# A nanobody at the surface of YbeY

The surface this nanobody covers on endoribonuclease YbeY from Salinicoccus is made mostly of loops and neighbouring stretches of helix. It is rich in acidic side chains, with hydrophobic residues and accessible backbone among them.

Target sequence: MLSVDFIDDESYTSSDEQNEINRLLNFAYEKLEAEADAEISVSFVDSESIRGINHQYRDKNEVTDVISFAMEDDEFNLIHEDAPRTLGDIIISTDRAKVQADDYGHSYRRELLFLSLHGFLHLLGYDHMNDEDEKEMNQTQDEILNAFGITRDE

Starting nanobody: QVQLQESGGGLVMTGGSLRLSCAVSGRTPVNLSLAWFRQAPGKEREFVSGMRTIGGVTYSADSVKDRFTISRDKTKNTVYLQMNSLKPEDTAVYYCAAVRWRGGSVYTEPSDYAYWGQGTQVTVSS

Every complex described here is a computed model, and every binding outcome is a prediction rather than a measurement. Numbering runs sequentially along each chain, not by an antibody scheme. All replacements are in the binder, whose recognition loops are CDR1, CDR2 and CDR3, and each mutant is built from and compared with the best design so far.

## The loop arginines and their neighbours

Binder Arg27 in CDR1 hydrogen-bonds to the backbone of target His80, Glu81 and Ala83, while binder Arg102 in CDR3 forms a salt bridge with target Asp73. What happens with p.Arg27Lys and p.Arg102Gly?

Result: The mutant is predicted to bind worse, and it has no reliable modelled pose. Lysine may not reproduce arginine's spread of hydrogen bonds, and glycine cannot form a salt bridge, so either could be responsible.

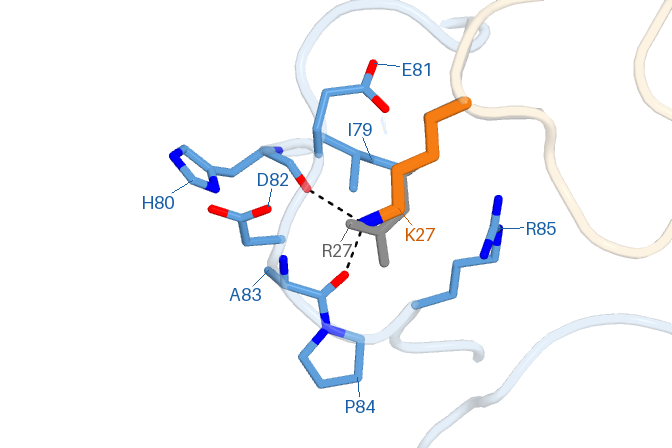
Replacement p.Arg27Lys near target His80, Glu81 and Ala83, with the old side chain gray, the new one orange and target residues blue. Throughout, dashed lines are the polar contacts of just the one model drawn; the discussion ignores those that don't recur across predictions.

Binder Val30 in CDR1 grazes target Tyr29, Leu87 and their neighbours, and binder Ile54 in CDR2 rests against target Tyr126. What should we expect from p.Val30Tyr with p.Ile54Gln?

Result: This is a far poorer predicted binder, with no dependable placement on the target. Tyrosine may be too bulky, and polar glutamine may be a poor substitute beside an aromatic ring.

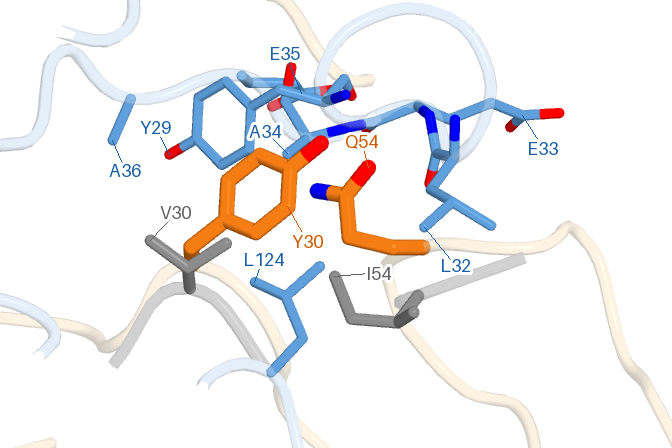
Replacements p.Val30Tyr and p.Ile54Gln, laid onto the earlier design's pose, near target Tyr29, Leu32 and Leu124.

In CDR2, Arg52 forms a salt bridge with target Glu136, and Thr53 brushes target Leu32. What if p.Arg52Ser and p.Thr53Arg move the arginine along by one position?

Result: The pair is predicted to impair binding severely, and the pose is uncertain. Net charge is unchanged, which suggests that where a charge sits matters.

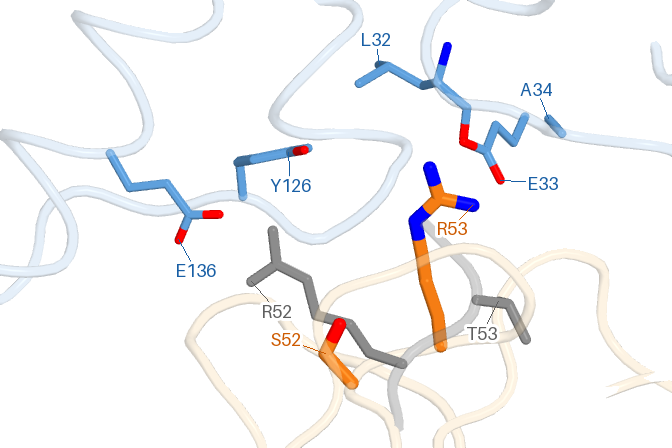
Replacements p.Arg52Ser and p.Thr53Arg, overlaid on the earlier pose, with target Leu32, Tyr126 and Glu136.

Binder Gly55 shares a backbone hydrogen bond with target Leu32, and Arg100 in CDR3 lies against target Asp73 in a salt bridge. How do p.Gly55Asp and p.Arg100Phe fare?

Result: The mutant is predicted to bind far worse, and its contacts cannot be assigned with confidence. Adding a negative charge while removing a positive one plausibly suits this acidic surface badly, and CDR2 may need glycine's flexibility.

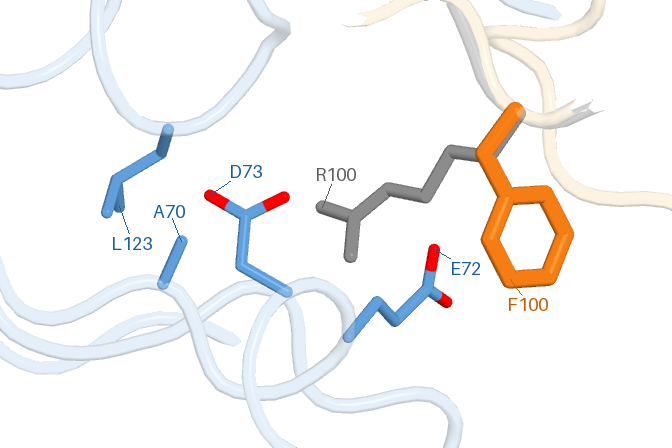
Replacement p.Arg100Phe, overlaid on the earlier pose, near target Glu72 and Asp73.

Pro29 in CDR1 only skims target Arg85. What if p.Pro29Asn accompanies p.Arg100His, again replacing a partner of target Asp73?

Result: This mutant is a poorer predicted binder. Its Asn29 hydrogen-bonds to target Asp74 and its Ile54 gains contact with target Leu32, but its His100 scarcely reaches target Asp73 and Asp74. Losing proline's rigidity, or a poor fit of histidine, may outweigh the gains.

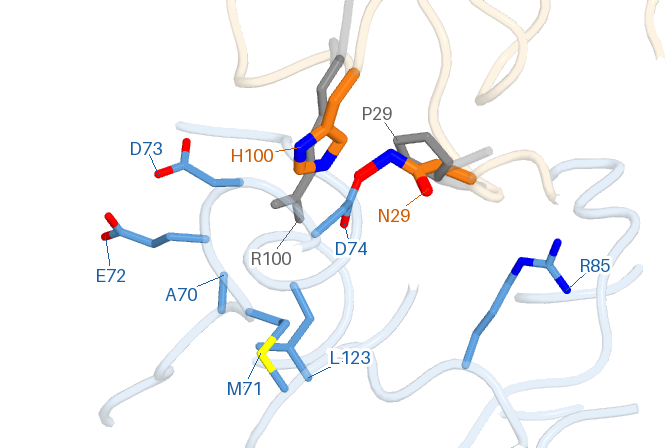
Replacements p.Pro29Asn and p.Arg100His with target Asp73, Asp74 and Arg85.

## Around target Tyr126 and the acidic helices

Binder Ile54 leans on target Tyr126, while Gly104 in CDR3 lightly touches target Asp133 and Glu136. What do the aromatic replacements p.Ile54Trp and p.Gly104Tyr do?

Result: They are predicted to impair binding greatly, and no trustworthy pose emerges. Either ring could crowd a site that accommodates a smaller residue.

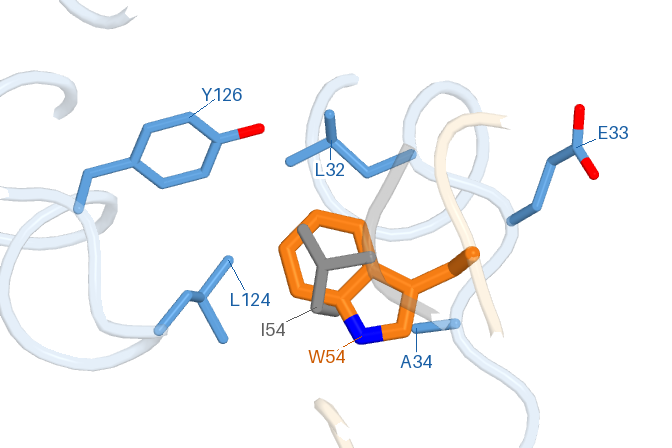
Replacement p.Ile54Trp among target Leu32, Leu124 and Tyr126.

Now take p.Arg27Lys with p.Ile54Thr. What follows from altering both the arginine that holds the target backbone around Glu81 and the isoleucine against target Tyr126?

Result: The mutant is predicted to bind worse, and its placement is unresolved. Both mutants with lysine at binder position 27 lose ground, although here threonine's weaker hydrophobic character could also contribute.

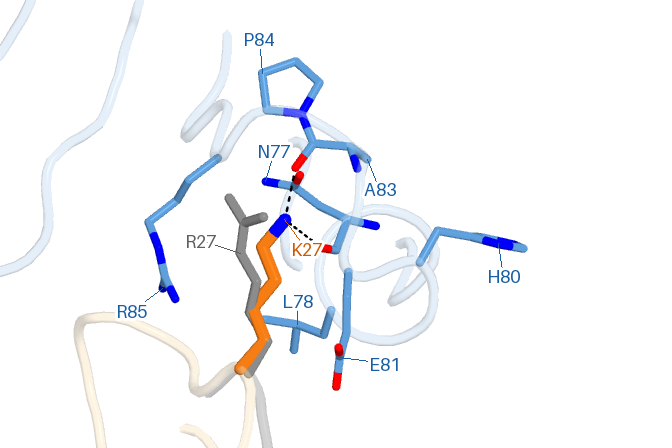
Replacement p.Arg27Lys beside target His80, Glu81, Ala83 and Arg85.

Binder Arg100 still pairs with target Asp73, and binder Gly104 sits at the edge of target Asp133 and Glu136. What about p.Arg100Ile with p.Gly104Ser?

Result: The mutant is predicted to bind better and becomes the best design so far. Its Ile100 just grazes target Glu72, and its Ser104 target Asp133. Binder Ile54 gains packing against target Leu32, while binder Asn31 loses a hydrogen bond to the backbone of target Leu124. The salt bridge from binder position 100 appears dispensable, but these contacts do not show which replacement helps, or why.

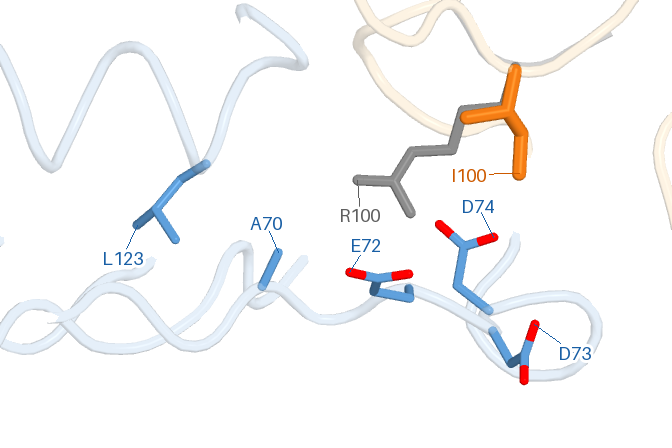
Replacement p.Arg100Ile near target Glu72, Asp73 and Asp74.

## The target's leucines and the loop around Ile79

Binder Val30 now rests on target Leu87, and Ser105 in CDR3 brushes target Glu132 and Asp133. How does the design respond to p.Val30Phe and p.Ser105Thr?

Result: It becomes a far poorer predicted binder. Its Phe30 reaches target Leu87 and Leu124, and its Thr105 hydrogen-bonds to target Asp133. However, binder Asn31 loses its packing against target Leu124, and binder Ile54 shifts from target Leu32 to Ala34. The larger ring may win its contacts by displacing its neighbours.

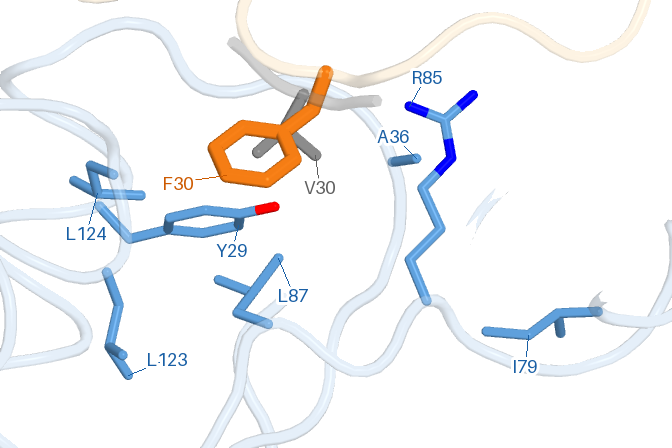
Replacement p.Val30Phe among target Tyr29, Leu87 and Leu124.

In the model of the best design so far, binder Arg27 lies against target Ile79, and binder Ile54 against target Leu32 and Tyr126. What comes of p.Arg27Tyr and p.Ile54Tyr?

Result: The mutant is predicted to bind much worse, without a settled pose. Lost positive charge in CDR1 and excess bulk in CDR2 are both plausible causes.

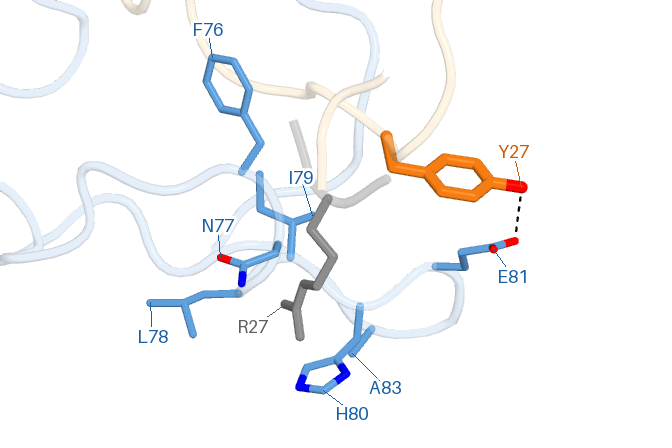
Replacement p.Arg27Tyr near target Phe76, Ile79 and Glu81.

## Loop positions on and off the contact surface

Neither Ser33 in CDR1 nor Tyr107 in CDR3 keeps a steady contact with the target. What is the effect of p.Ser33Ala and p.Tyr107Arg?

Result: The pair is predicted to improve binding, and both are carried forward. Neither new residue touches the target consistently, so contacts do not explain the gain. Loop shape or longer-range attraction to the acidic surface might.

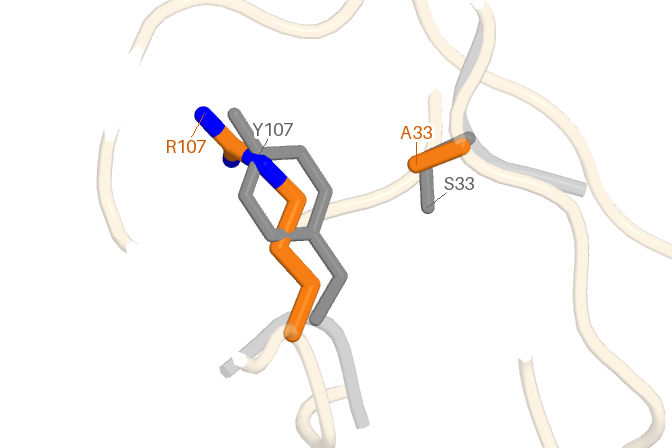
Replacements p.Ser33Ala and p.Tyr107Arg, with no target residue close enough to draw.

Binder Asn31 sits against target Leu124, and binder Arg52 pairs with target Glu136. Where do p.Asn31Ile and p.Arg52Lys take us?

Result: This mutant is predicted to bind far worse. Yet its Lys52 keeps the salt bridge, its Ile31 meets target Glu72 and Leu124, and its Pro29 and Lys74 gain packing against target Leu78 and Glu33, respectively. The contacts leave the loss unexplained, though arginine's geometry or asparagine's polarity may matter.

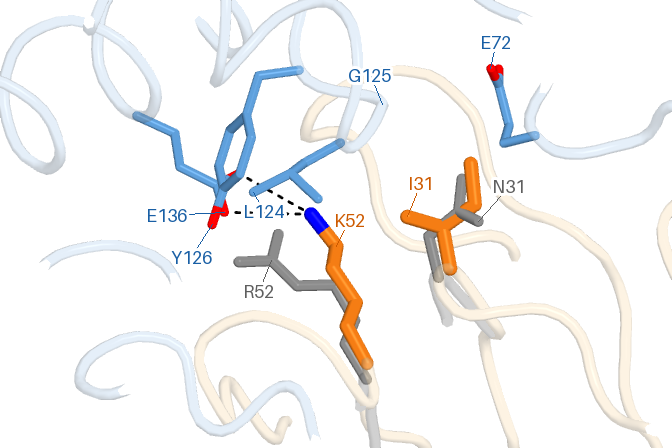
Replacements p.Asn31Ile and p.Arg52Lys with target Glu72, Leu124 and Glu136.

Val99 and Gly103's neighbour Val106, all within CDR3, differ in their reach: Gly103 hydrogen-bonds to the target, while the valines make no lasting contact. What happens with p.Val99Arg and p.Val106Gly?

Result: This is a better predicted binder and becomes the best design so far. Neither new residue engages the target steadily, but Lys74 in the binder's framework gains a salt bridge with target Glu35. The benefit is probably indirect, through added positive charge or altered loop conformation.

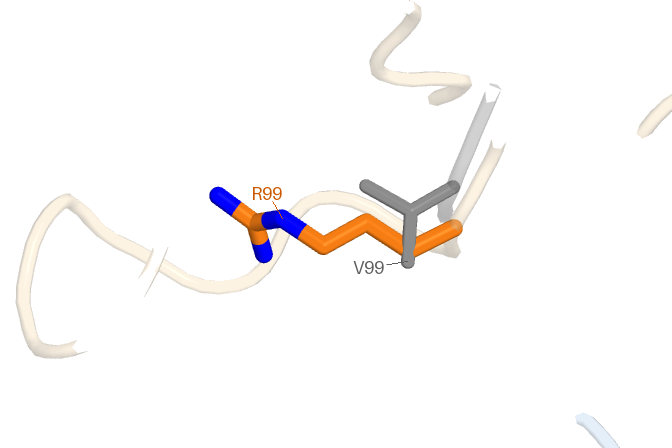
Replacement p.Val99Arg, with no target residue near enough to show.

## The target loops around Glu81 and Glu33

Binder Arg27 now hydrogen-bonds to the backbone of target His80, Glu81 and Ala83, close to the like charge of target Arg85. Binder Val30 still contacts target Leu87. How do p.Arg27Asp and p.Val30Ala fare?

Result: They are predicted to impair binding sharply. Binder Asp27 forms a salt bridge with target Arg85 and binder Ile54 gains contact with target Ala34, but the arginine's hydrogen bonds are gone and binder Ala30 only skims target Tyr29 and Leu87. The new charge pair seems unable to repay those losses.

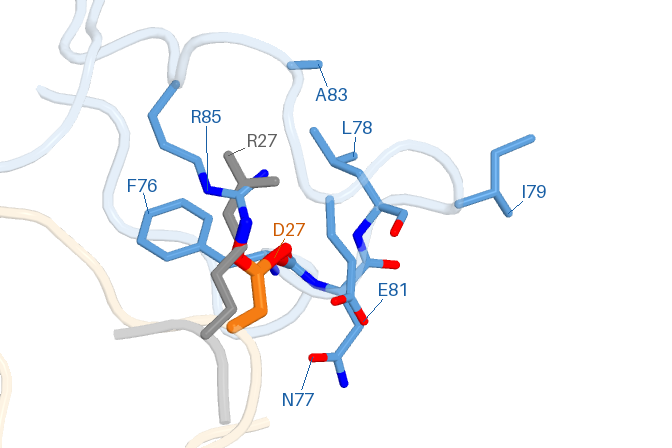
Replacement p.Arg27Asp near target Glu81, Ala83 and Arg85.

Gly56 in CDR2 lightly touches target Glu33. What if p.Gly56Leu comes with p.Arg27Gly, which removes the side chain bonded to the target backbone around Glu81?

Result: The mutant is predicted to bind worse. Its Leu56 settles against target Glu33 and its Val30 gains contact with target Tyr29 and Arg85. Its Gly27 hardly reaches the target, however, and its Lys74 loses the salt bridge to target Glu35. The missing arginine is a likely cause, though it is not tested alone.

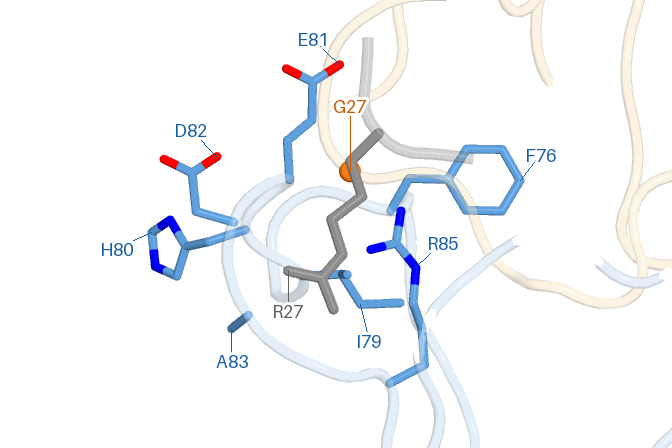
Replacement p.Arg27Gly beside target Phe76, Ile79 and Glu81.

With binder Ile54 against target Leu32 and Tyr126, and binder Gly56 grazing target Glu33, what do p.Ile54Val and p.Gly56Tyr bring?

Result: The mutant is predicted to bind about equally well, and neither replacement is kept. Its Val54 preserves the same packing partners, its Tyr56 only brushes target Glu33, and its Ser104 gains a hydrogen bond to target Asn130. Valine probably supplies enough of isoleucine's branched, nonpolar surface.

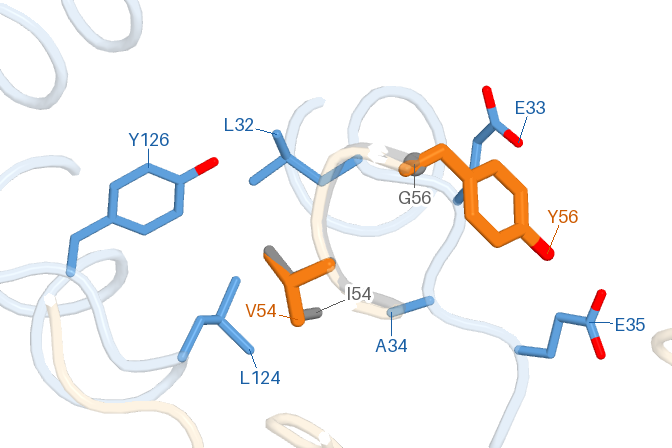
Replacements p.Ile54Val and p.Gly56Tyr with target Leu32, Glu33 and Tyr126.

## The whole interface

The best design overall carries p.Ser33Ala, p.Val99Arg, p.Arg100Ile, p.Gly104Ser, p.Val106Gly and p.Tyr107Arg. It is predicted to bind far better than the starting nanobody, and its interface is modelled with moderate confidence.

Final sequence: QVQLQESGGGLVMTGGSLRLSCAVSGRTPVNLALAWFRQAPGKEREFVSGMRTIGGVTYSADSVKDRFTISRDKTKNTVYLQMNSLKPEDTAVYYCAARIWRGSSGRTEPSDYAYWGQGTQVTVSS

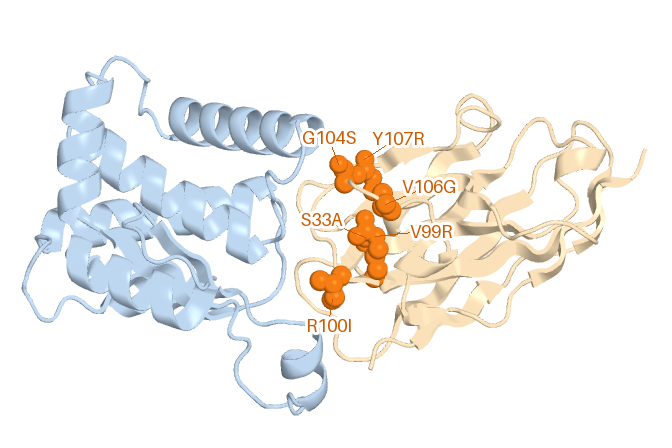
The whole final complex, with the target pale blue, the binder pale orange and side chains that differ from the start as orange spheres.

What does this target want from a binder? Because replacements come in pairs, preferences at single positions remain inferences. The predictions favor arginine at binder position 27, hydrogen-bonding to the target backbone around Glu81, and at 52, facing target Glu136. Framework Lys74 adds salt bridges to target Glu33 and Glu35.

They also favor moderately sized, branched hydrophobic side chains: binder Val30 against target Leu87, and isoleucine or valine at binder position 54 against target Leu32 and Tyr126. Binder Asn31 rests on target Leu124, and binder Trp101, which is never replaced, covers target Leu124 to Tyr126. The backbones of binder Thr28, Gly55 and Gly103 hydrogen-bond to target Arg85, Leu32 and Gly125, respectively.

In CDR3, the predictions favor Ile100 together with Ser104. In the final model, the isoleucine lies against target Asp73, the serine hydrogen-bonds to target Asp133, and binder Arg102 bonds to the backbone of target His122. Away from direct contact, arginines at binder positions 99 and 107 are favored alongside small residues at 106 and 33.

The predictions argue against replacing binder Arg27 or Arg52, putting aromatic or polar side chains at binder positions 30 and 54, shrinking binder Val30, or bringing new acidic residues to this acidic surface. Extra contacts alone are a poor guide, since several mutants gain them and are still predicted to bind worse.